Client: The target is Ac120, from an unclassified Alphabaculovirus: MNRSVERKEAVYLAQTFEAIGYISRAIECYTMAINFSSDANHNDIEMYKQKILDLRAKKMGESKKQQRNLNSFVLIR

The starting nanobody is: QVQLVESGGGLVQAGGSLRLSCAASGFIPNPLAEGWYRQAPGKEREFVAAIILSLREAYYADSVKGRFTISRDNAKNTVYLQMNSLKPEDTAVYYCAVLARGPGGSFSVYFYWGQGTQVTVSS

Consultant: All structures and binding outcomes here are computed, and none has been measured experimentally.

Client: Numbering each chain sequentially, what do the nanobody replacements Y59→M in CDR2 and S108→R in CDR3 do?

Consultant: They are predicted to weaken binding, so the starting design remains the reference. Methionine covers the same target residues as tyrosine, F17, I20 and Y22, while R108 only grazes the target's Y12 and Q15. The binder's E57 gains a salt bridge to target R25, but its I52 loses contact with target T16. A flexible methionine may fit less snugly than a ring, though either replacement could be responsible.

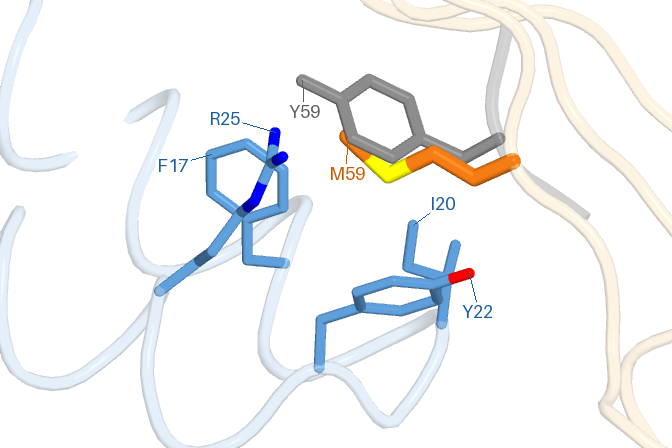
Y59→M beside target F17, I20, Y22 and R25, with the old side chain gray, the new one orange and target residues blue. In every panel, a dashed line is a polar contact in that particular model; the text follows the consensus of the predictions, so the two can differ.

Client: What about L32→M in CDR1 with R101→S in CDR3?

Consultant: The modelled interaction gets much weaker, and no reliable binding arrangement emerges. In the reference, both binder residues rest against target Y12, and R101 forms a salt bridge with target E9. Serine has neither arginine's charge nor its reach, a plausible cause, although methionine may contribute.

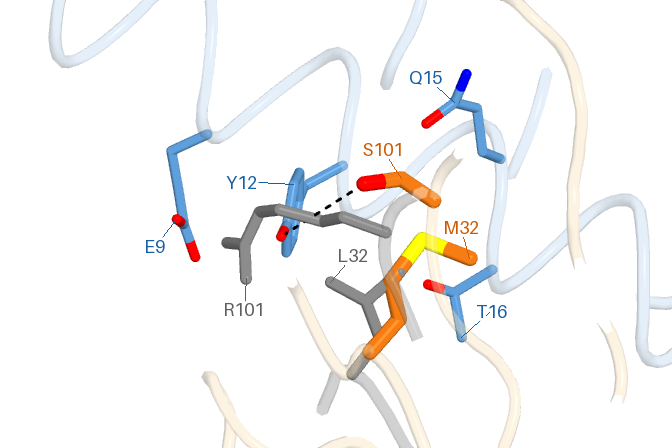
L32→M and R101→S near target E9, Y12, Q15 and T16.

Client: And R101→V with F107→D, both in CDR3?

Consultant: This candidate is predicted to be very harmful, with no dependable placement on the target. Valine cannot form the salt bridge to target E9. Aspartate puts a charge where the binder's F107 lies against target V11, and burying a charge beside a nonpolar group is usually costly.

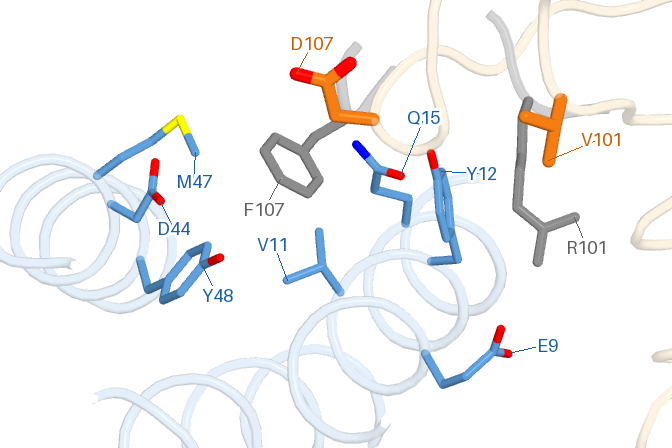
R101→V and F107→D overlaid on the reference pose, near target E9, V11, Y12 and Q15.

Client: How do L55→Y and Y59→P in CDR2 fare?

Consultant: The modelled interface deteriorates sharply, leaving the binder's position uncertain. In the reference, its L55 sits against target L13 and F17, where tyrosine may be too bulky. Proline removes the ring covering target F17, I20 and Y22, and it also constrains the backbone.

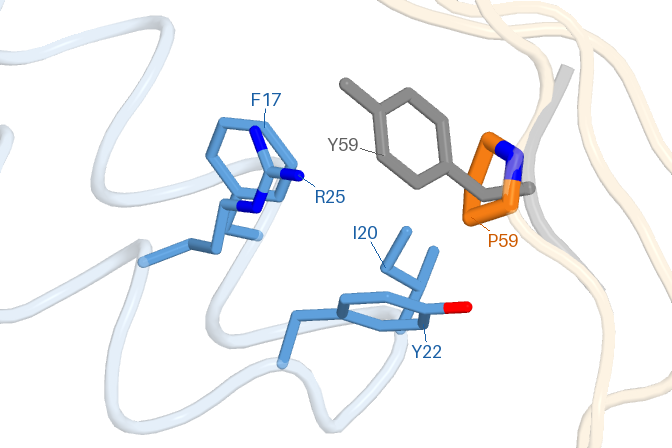
Y59→P overlaid on the reference pose, with target F17, I20, Y22 and R25.

Client: What happens with S106→L and F107→T in CDR3?

Consultant: The pair is predicted to strengthen binding, and this candidate becomes the reference. The binder's S106 has no consistent contact, whereas L106 makes a backbone hydrogen bond to target Y12. T107 preserves phenylalanine's contact with target V11 and its backbone hydrogen bond to Q15, and also touches K8. The loop may settle more closely along the target helix, but the credit belongs to the pair.

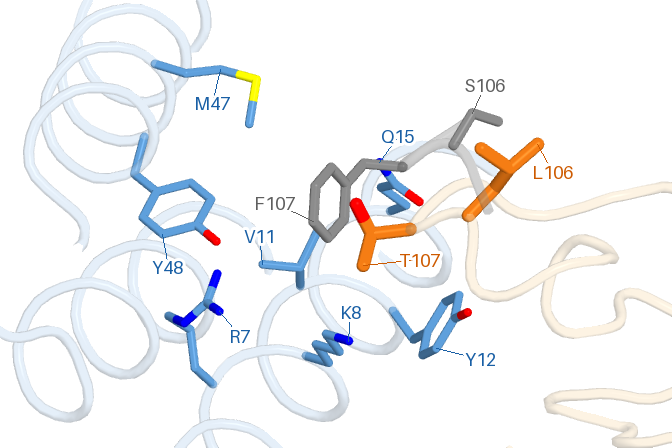
S106→L and F107→T with target K8, V11, Y12 and Q15.

Client: From that reference, what about L99→I and V109→A in CDR3?

Consultant: They are predicted to weaken binding greatly. The binder's L99 lies against target T16, but isoleucine only brushes A19. Alanine loses valine's packing and backbone hydrogen bond with target Q15. The binder shifts, and its T107 leaves target K8. Shape and size seem to matter here, since both new side chains are still nonpolar.

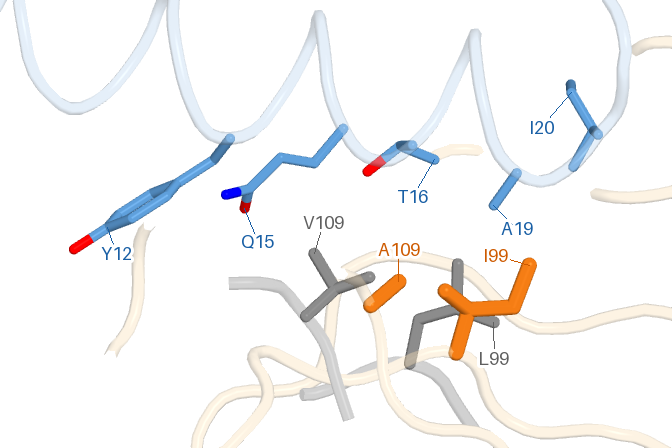
L99→I and V109→A near target Y12, Q15, T16 and A19.

Client: And Y59→H with L99→D?

Consultant: The modelled interaction becomes far weaker, without a trustworthy docking position. Histidine offers a smaller, more polar ring to target F17, I20 and Y22, while aspartate replaces leucine's nonpolar contact with target T16 by a charge. Both changes probably make these surfaces harder to bury.

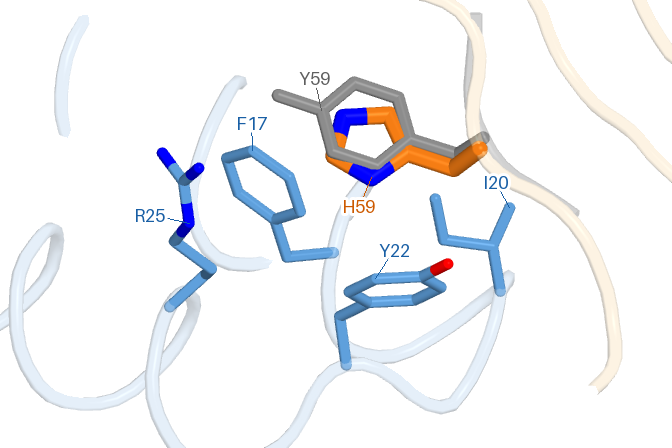
Y59→H overlaid on the reference pose, beside target F17, I20, Y22 and R25.

Client: What do L55→N in CDR2 and G102→M in CDR3 do?

Consultant: Together they are predicted to be very harmful, and the binder adopts a different pose. Its L55 rests on target F17, whereas the polar asparagine ends up just brushing target N69. M102 makes no lasting contact in place of glycine's light touch on target Y12. Losing either the hydrophobic contact or glycine's flexibility could explain the rearrangement.

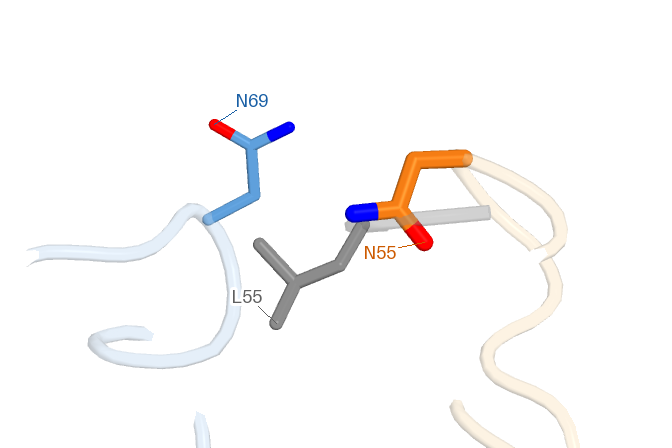
L55→N near target N69, with the reference binder overlaid on the new pose.

Client: How about G102→R with T107→Y?

Consultant: The modelled interface deteriorates substantially. The binder's R102 finds no stable partner. Y107 keeps the contacts with target V11 and Q15, loses K8, hydrogen-bonds to R7, D44 and Y48, and lies against M47 and Y48. Those new contacts do not explain the decline. The loop may need its glycine, but that replacement is not isolated.

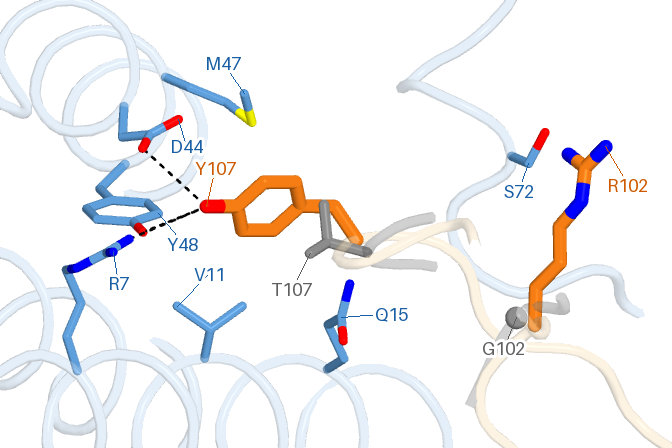
G102→R and T107→Y near target R7, V11, Q15, D44, M47 and Y48, with the reference binder overlaid on the new pose.

Client: And A33→T in CDR1 with Y59→D?

Consultant: Predicted binding weakens drastically, and the complex has no well-defined arrangement. The binder's A33 just reaches target T16, so threonine may crowd that spot. Aspartate is short and charged, probably a poor partner for the largely hydrophobic patch of target F17, I20 and Y22.

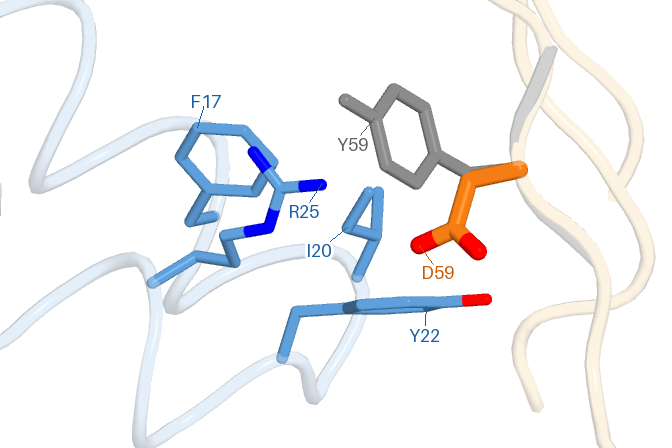
Y59→D overlaid on the reference pose, next to target F17, I20, Y22 and R25.

Client: What is the effect of S108→D and V109→H in CDR3?

Consultant: They are predicted to be severely harmful, with no credible pose. In the reference, the binder's S108 skims target Y12 and Q15, while V109 fits against Q15 and hydrogen-bonds to it through the backbone. A new charge beside a bulkier ring may prevent this stretch from lying close to the helix.

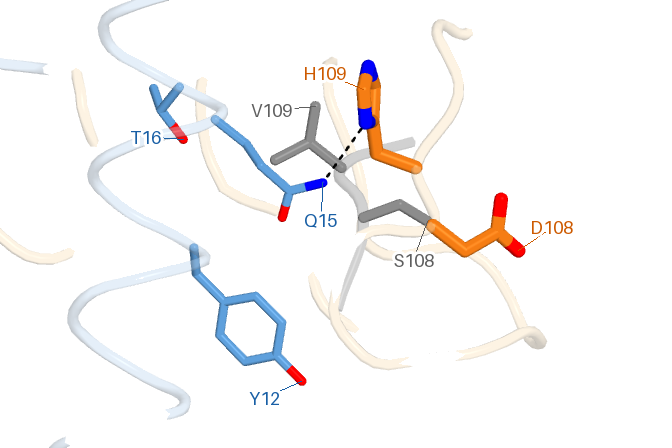
S108→D and V109→H with target Y12, Q15 and T16.

Client: What about R101→I with T107→I?

Consultant: The modelled interaction gets much weaker, and the binder cannot be placed with confidence. As with serine and valine, isoleucine at binder position 101 cannot pair with target E9. At 107, it keeps threonine's branching but brings more bulk and no hydroxyl beside target K8 and V11. The recurring loss of the salt bridge is a likely factor.

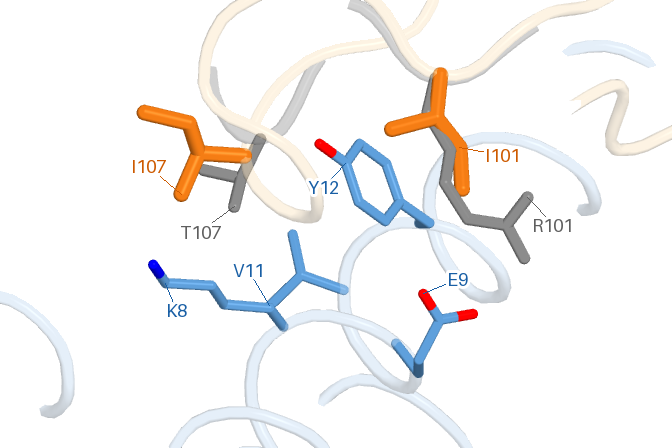
R101→I and T107→I overlaid on the reference pose, near target K8, E9, V11 and Y12.

Client: And Y59→R with T107→I?

Consultant: This pair is predicted to weaken binding severely, again without a reliable pose. Arginine brings positive charge to target F17, I20 and Y22, near the target's own R25, which may repel it. Isoleucine could also disturb the fit at target K8 and V11, so the blame cannot be divided.

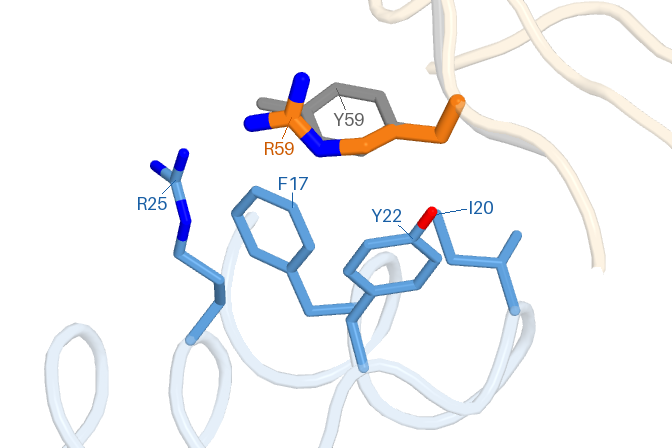
Y59→R overlaid on the reference pose, beside target F17, I20, Y22 and R25.

Client: How do Y59→F and S108→T fare?

Consultant: The modelled interface improves, making this candidate the reference. Phenylalanine retains the contacts with target F17, I20 and Y22, so tyrosine's hydroxyl appears dispensable. Like serine, T108 only skims target Y12 and Q15, and the binder's L106 loses its backbone hydrogen bond to Y12. These contacts do not account for the gain, though a less polar ring may be easier to bury.

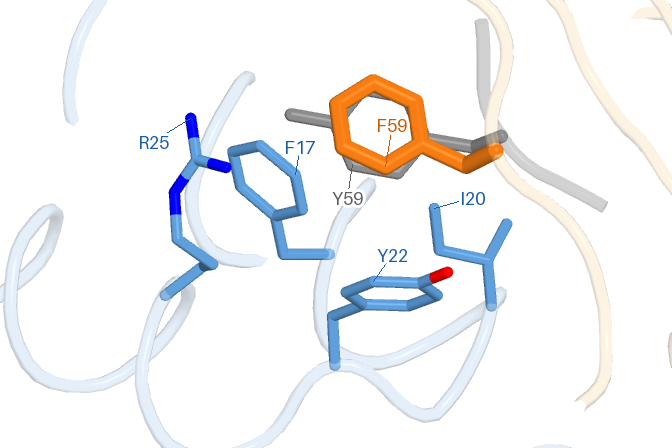
Y59→F with target F17, I20, Y22 and R25.

Client: From there, what about R101→Q and F111→M in CDR3?

Consultant: The pair is predicted to be very harmful. Glutamine still lies against target Y12 and adds a hydrogen bond to it, but the salt bridge to E9 disappears. Methionine does not maintain phenylalanine's contact with target A19. The binder shifts, taking its I52 off target L13 and its T107 off K8 and V11, which suggests that one or both original residues hold it in place.

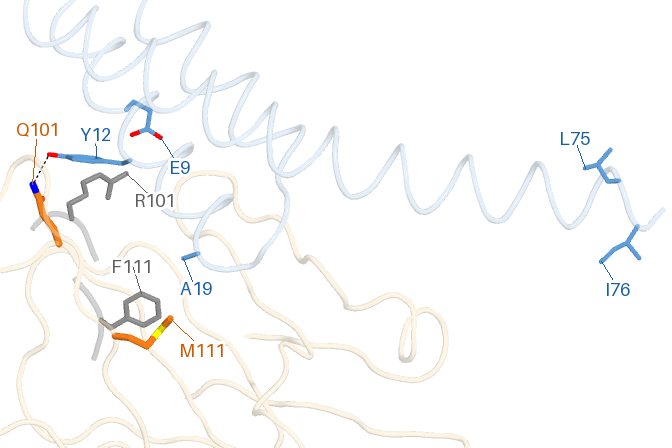
R101→Q and F111→M near target E9, Y12 and A19.

Client: And F59→L with F111→I?

Consultant: They are predicted to be harmless, with binding about unchanged, so the reference stays. Leucine still covers target F17, I20 and Y22, suggesting that a ring is not essential. The binder's I111 trades target A19 for F73 and makes backbone hydrogen bonds with V74 and I76, while its I52 loses target L13 and T16. The gains and losses may offset each other.

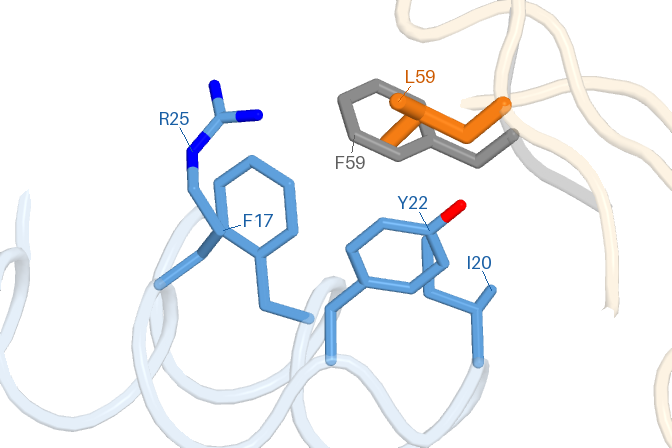
F59→L beside target F17, I20, Y22 and R25.

Client: Which design is best overall?

Consultant: The one carrying Y59→F, S106→L, F107→T and S108→T. It is predicted to bind better than the starting design, with moderate confidence in its modelled interface. Its sequence is: QVQLVESGGGLVQAGGSLRLSCAASGFIPNPLAEGWYRQAPGKEREFVAAIILSLREAFYADSVKGRFTISRDNAKNTVYLQMNSLKPEDTAVYYCAVLARGPGGLTTVYFYWGQGTQVTVSS

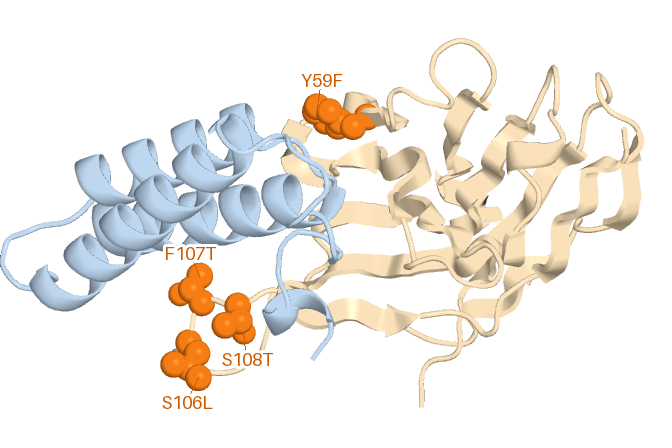
The final complex, with the target pale blue, the binder pale orange and side chains that differ from the start as orange spheres.

Client: What does this target want from a binder?

Consultant: The predictions favor nonpolar cover along the target helix, with a salt bridge at E9. Target F17, I20 and Y22 suit phenylalanine at binder position 59, with leucine apparently tolerated. The binder's I52 and L55 share F17, and its framework F47 meets I20. Framework Y37 hydrogen-bonds to the backbone of target A19, and the backbone of binder Y60 bonds to target Y22.

Elsewhere, the predictions favor keeping binder R101 against target E9 and Y12, L32 on Y12, L99 on T16 and F111 on A19. Compact T107 and V109 fit along target K8, V11, Y12 and Q15, with backbone hydrogen bonds to Q15, and are best modelled alongside binder L106 and T108.

They disfavor charge, histidine or proline at binder position 59, polar side chains at 55 and 99, reshaping 99 or 109, and replacing R101 or G102. Because every candidate pairs two replacements, each of these single-position preferences remains an inference.